# Designing a nanobody against a Prevotella DUF5043 protein

The target was a DUF5043 domain-containing protein from Prevotella sp. KH2C16.

Target sequence: MKPRAFLLILSLFLLSLPLRAQTNYYQTTKDFHEDGYVYRCETYGGSGYLQLYNLNNKYIHVSQKYLATGKNVPMYDMTEEFEKENWTKPKCYSIVNNAFTKEQTESCRGHTLGIELYINSETGKVMEVSFDFVNFGPFAYIPVSVFRKIETQLIEGVWFVPTEGGRKLNYISLYWNQELGTQIHK

Starting nanobody, numbered sequentially along the chain: QVQLVESGGGLVQAGGSLRLSCAASESIHDKYYMGWFRQAPGPEREFVATINWGGDDTYYRNSVKGRFTISRDNAKNTVYLQMNNMKPEDTAVYYCAALRKGSSLNDENLLYWGQGTQVTVSS

Modelled complex:
């Protein structure tokens, strides 16, 4: 192989490499000071799992409790906390899906985003939102602004009807894992 | 996705002991509790025991209190069920679960199940 041909082959190989800078935002516990809000990424003991949330959230580390006694709700208690309604699941999924670009959606295929809502037990309004995912997966490359958009739209656009059991609690919790692009039909 | 693999099941005589293990394929988020459920031939899977990530919040089915102990080793992504003074009514398929307290848009998002391990207690 002539020296010029080798340099050309090496140059073509280097040009074929992905030149995109990919930032893993969420490797360690830290705060993100954005324009108008602060987010915290909180990592768990080397597991790679993290929780990402608005630093203004007040329930992020507060256990669910019965208002009457102050005692923790047993984790095996599966009593429904809000009425199931036909519109809330499609709306929640749509808000999450629409926050990502087509490219971001494709890069996250086969992986799930965890979303938790902290809901006012009297009014059924969404008070706070948190996210969870692994920092070695594709969601680790998604900037905070995308999650902030989801938070804002969930707080503004979704509400629930508390059950009698839900009204007994300091807050209602709703959680789901979502693969991006999942469509909820009828 | 987290996969849970149980081990340690088998045949034991009444009054005997077994220790079940459940290994998670990856680290579990600390919002999840780990637990054991069991299903005998019949209609219902029943709760046995749960433990939070920190190990300080444990719950037991009344019929197993004082006989069974749940514990966890977060460094190994493993939860254990020590079963002592076993009785024929403890015979079941035992399932490890990772569960998250609350309501869900998808019930399967609150619970991840292992494939189960058979425990048989002979009289």
């Amino acid at each position: 192989m002539k020296p010029r041909a080798f340099l050309l082959i090496l140059s073509l190989f280097l040009l074929s490499l992905p030149l995109r800078a990919q930032t893993n935002y969420y490797q360690t516990t830290k705060d993100f000071h954005e324009d108008g809000y602060v987010y915290r990424c909180e990592t768990y003991g080397g597991s790679g799992y993290l929780q990402l949330y608005n630093l203004n959230n007040k329930y992020i580390h507060v256990s669910q409790k019965y208002l009457a006694t102050g005692k923790n709700v047993p984790m095996y208690d599966m009593t429904e906390e809000f009425e199931k309604e036909n519109w809330t699941k499609p709306k929640c999924y749509s808000i999450v899906n629409n926050a990502f670009t087509k490219e971001q959606t494709e890069s996250c295929r086969g992986h799930t985003l965890g979303i938790e809502l902290y809901i006012n037990s009297e009014t059924g309004k969404v008070m706070e939102v948190s996210f969870d995912f692994v920092n070695f997966g594709p969601f680790a490359y998604i900037p905070v602004s995308v999650f902030r958009k989801i938070e804002t739209q969930l707080i503004e656009g979704v509400w629930f009807v508390p059950t009698e059991g839900g009204r007994k609690l300091n807050y209602i919790s709703l959680y789901w894992n979502q693969e991006l692009g999942t469509q909820i039909h009828k | 996705q987290v996969q849970l693999v149980e081990s340690g099941g088998g045949l034991v005589q009444a009054g005997g002991s077994l220790r079940l293990s459940c290994a998670a394929s990856e680290s579990i988020h600390d919002k999840y509790y780990m637990g054991w459920f069991r299903q005998a031939p019949g209609p219902e899977r029943e709760f046995v025991a749960t433990i939070n990530w920190g190990g300080d919040d444990t719950y037991y089915r009344n019929s197993v209190k004082g006989r069974f102990t749940i514990s966890r080793d977060n460094a190994k992504n493993t939860v254990y069920l020590q079963m002592n003074n076993m009785k024929p009514e403890d015979t079941a398929v035992y399932y490890c679960a990772a569960l998250r307290k609350g309501s869900s848009l998808n019930d399967e998002n609150l619970l991840y199940w292992g494939q189960g391990t058979q425990v048989t207690v002979s009289s």

All structures and binding effects were predicted from computer-generated interfaces, not measured.

## Trial 1: p.Lys31Arg/p.Ser103Leu

The mutant p.Lys31Arg/p.Ser103Leu showed diminished predicted binding. It kept a positive charge in CDR1 and added a hydrophobic side chain to CDR3. Neither it nor the starting nanobody docked convincingly, so contacts could not explain the loss.

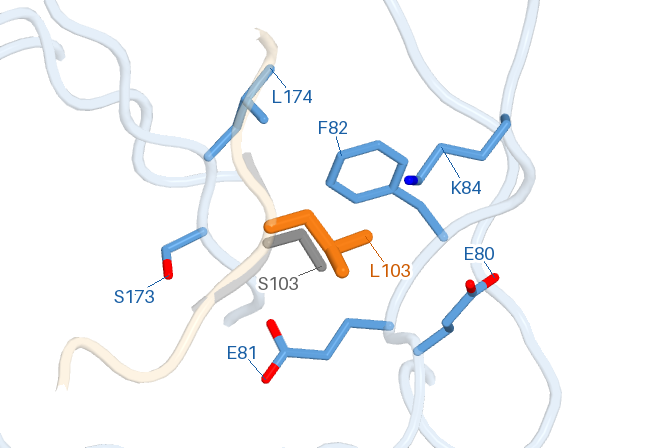
The p.Ser103Leu site, with the old side chain gray, the new one orange, and target residues including Phe82, Ser173 and Leu174 blue. Each close-up shows one of several predicted models, with close polar atoms joined by dashes; the description keeps to bonds found in a majority of the models.

## Trial 2: p.Tyr32Phe

In the predictions, p.Tyr32Phe appeared to compromise binding. It removed a hydroxyl from CDR1, but without a reliable pose, that group's role was unknown.

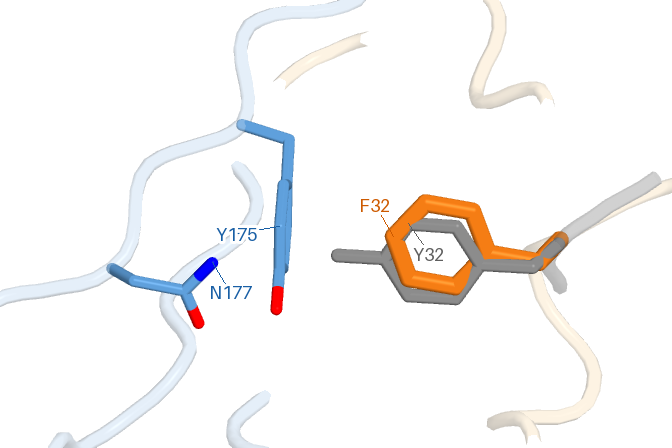
The p.Tyr32Phe site with target Tyr175 and Asn177.

## Trial 3: p.Ser27His/p.Tyr32Lys

For p.Ser27His/p.Tyr32Lys, the model expected binding to hold. CDR1 gained an imidazole and traded an aromatic ring for a positive charge, yet the nanobody's placement stayed uncertain.

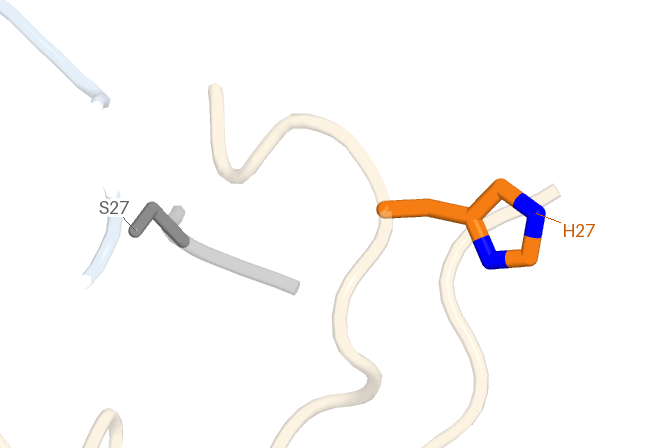
The p.Ser27His site, with the old binder laid onto the new pose and no target residue close enough to draw.

## Trial 4: p.Gly102Arg

With p.Gly102Arg introduced, the nanobody was predicted to bind neither more tightly nor more weakly. The long, charged side chain in CDR3 produced no dependable pose, and the starting nanobody remained the parent sequence.

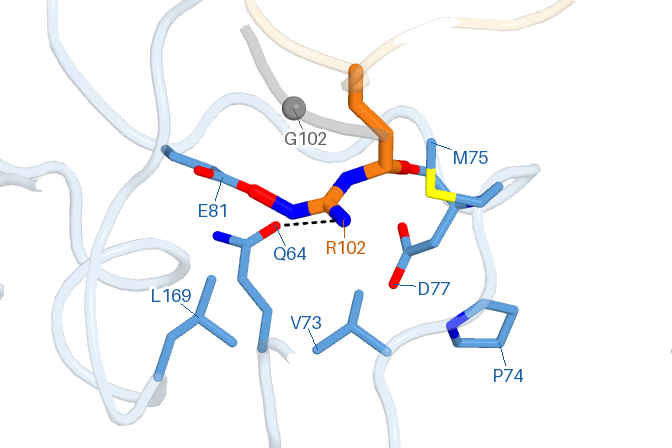
The p.Gly102Arg site with target residues including Gln64, Met75, Asp77 and Glu81.

## Trial 5: p.Ile28Phe/p.Leu111Asp

When p.Ile28Phe/p.Leu111Asp was made, predicted binding was better. A credible pose emerged, although Phe28 in CDR1 only grazed target Tyr44 and Asp111 in CDR3 had no consistent partner. Such sparse contacts did not explain the gain, and neither substitution could be credited alone. Both entered the parent sequence.

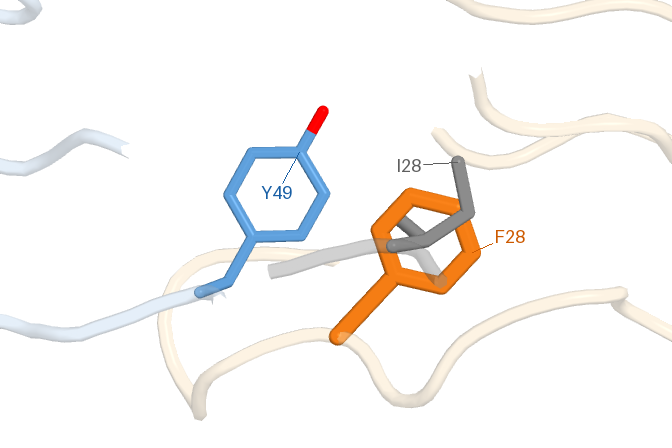
The p.Ile28Phe site with target Tyr49.

## Trial 6: p.Tyr33Val/p.Leu99Phe

The mutant p.Tyr33Val/p.Leu99Phe had greatly diminished predicted binding. Tyr33 in CDR1 and Leu99 in CDR3 had both rested against target Met75. With one shrunk and the other enlarged, the pose became unreliable, suggesting that the fit around this methionine depended on shape as well as hydrophobicity.

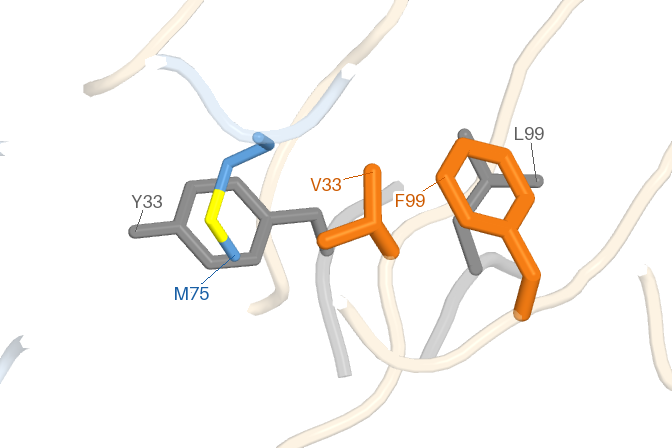
The p.Tyr33Val/p.Leu99Phe sites with target Met75.

## Trial 7: p.Gly102Arg

On the updated parent sequence, p.Gly102Arg appeared to compromise modelled binding severely. Binder Gly102 had lightly touched target Gln64, Ser173 and Tyr175, whereas the arginine variant could not be placed reliably. There was probably too little room for it, a constraint that would not have shown in trial 4, when there was no settled pose to disrupt.

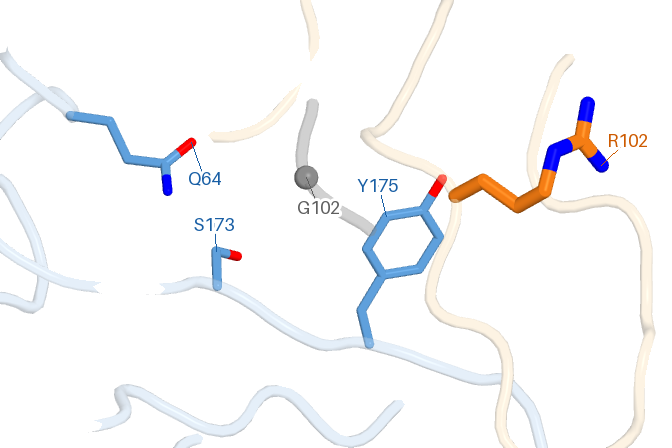
The p.Gly102Arg variant laid onto the earlier pose, with target Gln64, Ser173 and Tyr175.

## Trial 8: p.Ser104Ile/p.Leu105Trp

For p.Ser104Ile/p.Leu105Trp, the model expected binding to fall. In CDR3, Leu105 had nestled between a target helix (Lys89, Cys92, Tyr93) and strand (Leu174, Trp176). Tryptophan kept those neighbours and added target Thr88, while Ile104 exchanged serine's contacts with target Lys84 and Tyr175 for Phe82 and Phe160.

However, binder residues 103 and 105 lost their backbone hydrogen bonds to the strand. The extra bulk may have levered the loop out of that pairing.

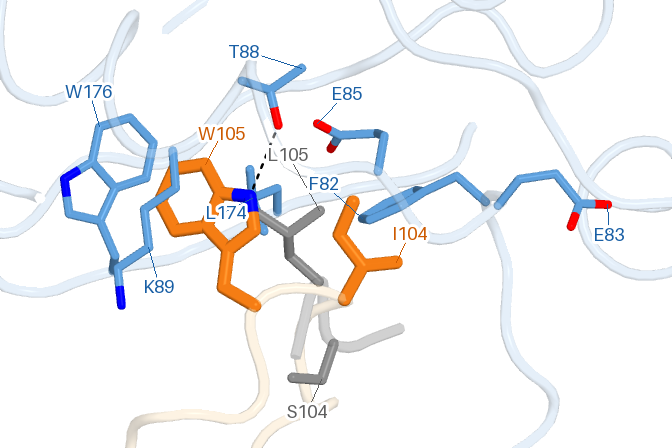
The p.Ser104Ile/p.Leu105Trp sites, old binder laid onto the new pose, with target residues including Phe82, Thr88, Lys89 and Trp176.

## Trial 9: p.Gly102Ala

Once p.Gly102Ala was introduced, predicted binding was neither tighter nor weaker. Alanine still brushed target Ser173 and Tyr175, while binder Lys101 traded a hydrogen bond to the target Val73 backbone for a salt bridge with Glu81. A methyl group apparently fitted where arginine had not, but glycine was retained.

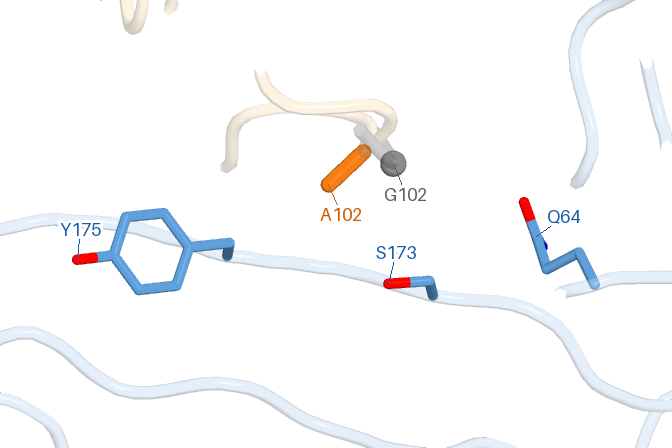
The p.Gly102Ala site with target Gln64, Ser173 and Tyr175.

## Trial 10: p.Asp30Gly/p.Asp57Phe

With p.Asp30Gly/p.Asp57Phe, binding was expected to be poorer. Asp30 in CDR1 had hydrogen-bonded to target His61, and Asp57 in CDR2 to target Asn72. Glycine merely skimmed target Tyr44 and Tyr49, and phenylalanine lay against Asn72 without bonding. These polar losses plausibly outweighed a new salt bridge from binder Lys31 to target Glu116.

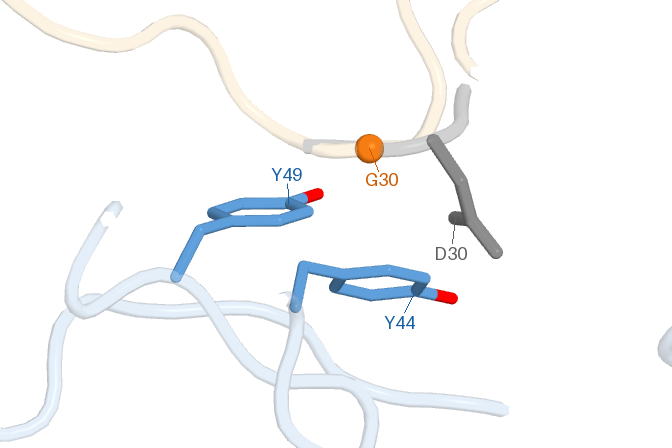
The p.Asp30Gly site, old binder laid onto the new pose, with target Tyr44 and Tyr49.

## Trial 11: p.Lys101Arg/p.Ser103Lys

The mutant p.Lys101Arg/p.Ser103Lys showed enhanced predicted binding and became the parent sequence. In CDR3, Arg101 stayed against target Met75 but hydrogen-bonded to Tyr171 instead of the Val73 and Pro74 backbones. Binder Lys103 preserved the strand pairing and reached the target Asp77 backbone and Glu81, forming a salt bridge with the latter. Positive charge may have suited this acidic loop, though the substitutions were not separated.

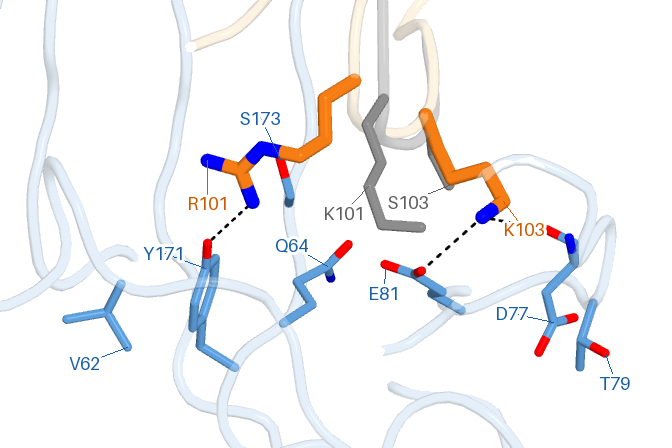
The p.Lys101Arg/p.Ser103Lys sites with target residues including Asp77, Glu81 and Tyr171.

## Trial 12: p.Ser27Trp/p.Lys31Ser

In the predictions, p.Ser27Trp/p.Lys31Ser appeared to compromise binding. In CDR1, Trp27 leaned on target Tyr44 and Tyr49 without serine's hydrogen bonds to their backbones. Binder Ser31 lost lysine's bonds to target Ile60 and Tyr118 and scarcely reached Glu116. The pose shifted, and binder Arg100 lost its salt bridge with target Asp132, so the damage seemed to spread beyond CDR1.

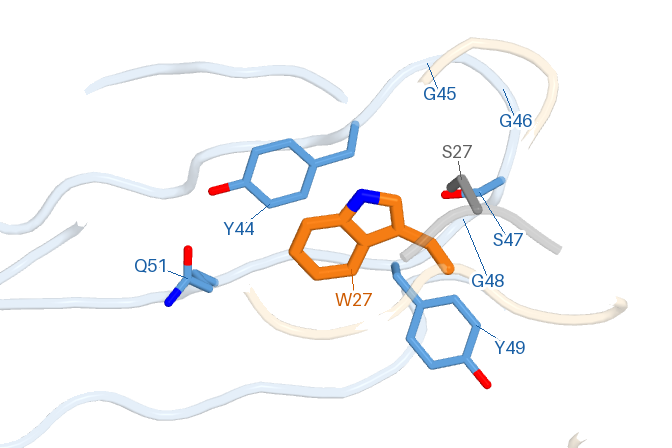
The p.Ser27Trp site with target residues including Tyr44, Ser47 and Tyr49.

## Trial 13: p.Ser27Ala/p.Leu110Pro

For p.Ser27Ala/p.Leu110Pro, the model expected binding to rise, and both were carried forward. Binder Ala27 stayed against target Tyr44 but lost a hydrogen bond to it. Pro110 in CDR3 kept leucine's contacts with target Tyr175 and Asn177, though not Trp176. Meanwhile, binder Arg101 switched from target Tyr171 to Gln64, Val73 and the Asp77 backbone. Proline may have stiffened CDR3 usefully, but the contacts at the substituted sites did not explain the gain.

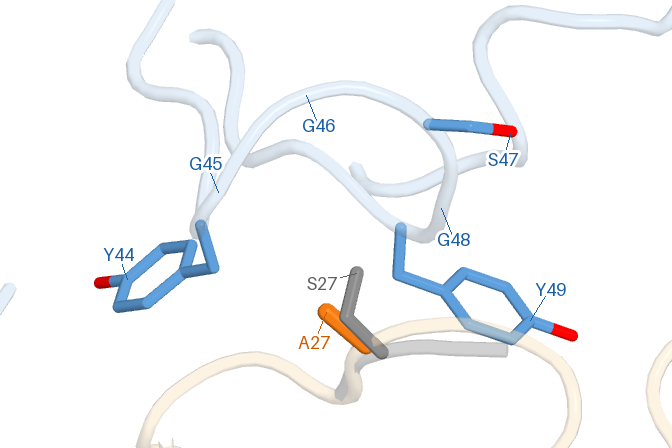
The p.Ser27Ala site with the target stretch from Tyr44 to Tyr49.

## Trial 14: p.Lys103Ser

Once p.Lys103Ser was introduced, the nanobody became a tighter predicted binder, and this reversion was kept. In the parent sequence, Lys103 had by now lost its salt bridge, lying against target Phe82 and Leu174 and pairing only with the Tyr175 backbone. Serine kept the Phe82 contact and paired with both target Ser173 and Tyr175. Here, a small side chain apparently served the strand pairing better.

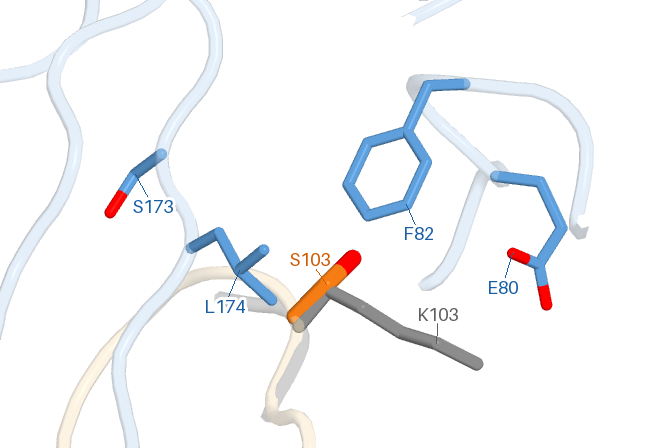
The p.Lys103Ser site with target Glu80, Phe82, Ser173 and Leu174.

## Trial 15: p.Ala27Ser/p.Asn106Asp

When p.Ala27Ser/p.Asn106Asp was made, predicted binding was poorer. Binder residue 27 still touched target Tyr44 but lost its bond to Ser47. In CDR3, Asp106 kept a hydrogen bond to target Tyr93 and gained a salt bridge with Lys89, while giving up Trp176 and the Asn177 backbone. Unlike asparagine, aspartate's side chain cannot donate a hydrogen bond, which may have contributed.

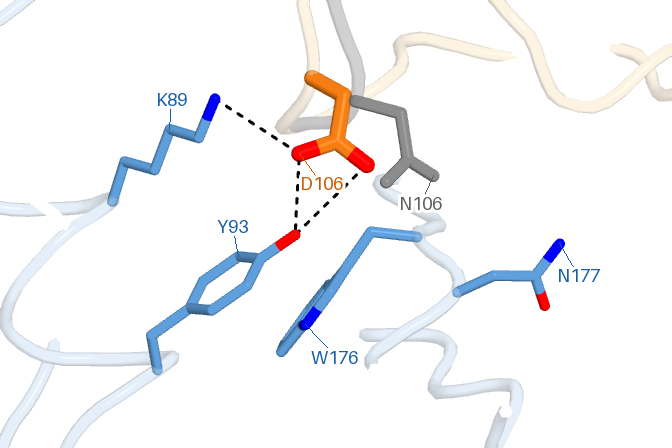
The p.Asn106Asp site with target Lys89, Tyr93, Trp176 and Asn177.

## Trial 16: p.Ala27Arg/p.Leu99Lys

As modelled, p.Ala27Arg/p.Leu99Lys appeared to compromise binding severely. Binder Arg27 still met target Tyr44, and binder Lys99 still met target Met75, but CDR1 lost contacts with target Ser47, Phe136 and Asp132. Crowding at position 27 or burying a charge beside the methionine could each have been costly.

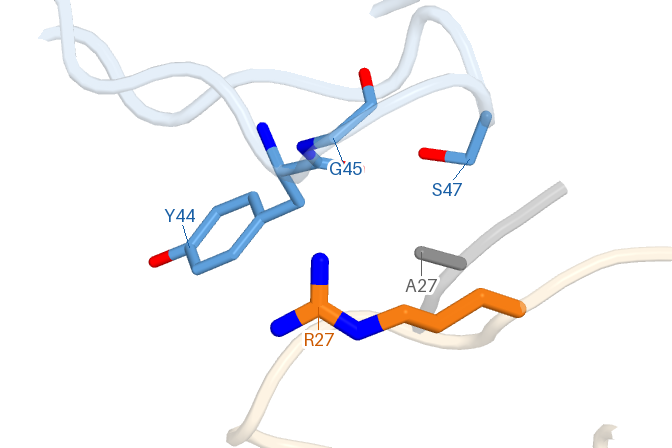
The p.Ala27Arg site with target Tyr44, Gly45 and Ser47.

## Trial 17: p.Tyr32Phe

For p.Tyr32Phe on the current parent sequence, the model expected binding to hold. The binder's ring stayed against target Tyr49 while the hydrogen bond to it disappeared. The hydroxyl thus seemed dispensable here, unlike in trial 2, but the substitution was not adopted.

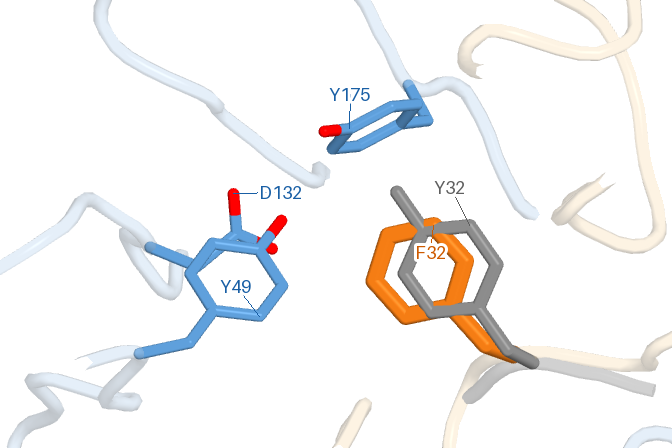
The p.Tyr32Phe site with target Tyr49, Asp132 and Tyr175.

## Trial 18: p.Ala27Ser/p.Tyr32Phe

With p.Ala27Ser/p.Tyr32Phe, binding was expected to be comparable, and the parent sequence stood. Binder Phe32 again touched target Tyr49 without bonding, while Ser27 added hydrogen bonds along the target backbone at Tyr44, Ser47 and Tyr49 for no net benefit. This tolerance of serine suggested that Asp106 had been the greater liability in trial 15.

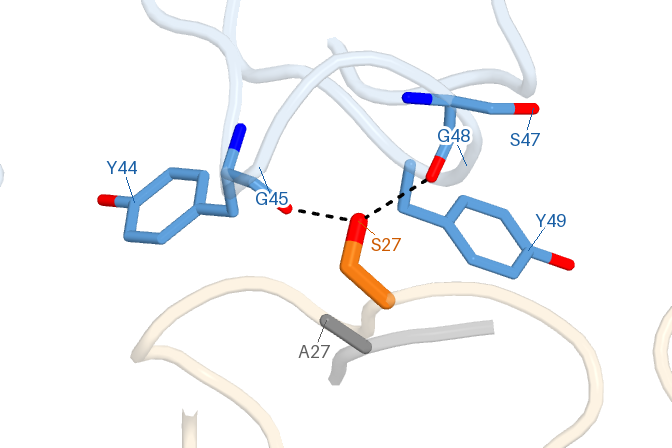
The p.Ala27Ser site with target residues including Tyr44, Ser47 and Tyr49.

## The final design and what the predictions favored

The best design came from trial 14 and carried p.Ser27Ala/p.Ile28Phe/p.Lys101Arg/p.Leu110Pro/p.Leu111Asp. Its predicted binding was far better than the starting nanobody's, with moderate confidence in the modelled interface.

Final sequence: QVQLVESGGGLVQAGGSLRLSCAASEAFHDKYYMGWFRQAPGPEREFVATINWGGDDTYYRNSVKGRFTISRDNAKNTVYLQMNNMKPEDTAVYYCAALRRGSSLNDENPDYWGQGTQVTVSS

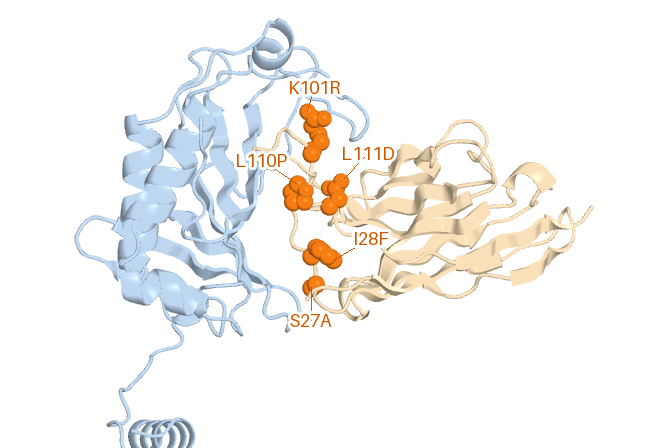
The whole final complex, with the target pale blue, the binder pale orange, and side chains differing from the start as orange spheres.

The predictions favored a CDR3 whose backbone paired with the target strand at Ser173 and Tyr175. On the binder, that went with glycine or alanine at 102, serines at 103 and 104, leucine at 105 between helix and strand, and asparagine at 106. Binder Tyr33, Leu99 and Arg101 gathered around target Met75, while Arg100 formed salt bridges with target Glu116 and Asp132, and Arg101 with target Glu81.

In CDR1, they favored a small residue at 27 beside target Tyr44, an aromatic ring at 32 against target Tyr49, and hydrogen bonds from Asp30 and Lys31, joined by Asp57 in CDR2. Binder Phe28, Pro110 and Asp111 arrived in favorable pairs, though their individual roles remained unresolved.

The changes to avoid, mostly inferred from paired substitutions, were bulk at binder positions 27 and 102 to 105, altered shape or charge at 33 and 99, and loss of the polar groups at 30, 31 and 57. A new salt bridge or a larger hydrophobic side chain did not reliably improve predicted binding when existing hydrogen bonds were lost along the way.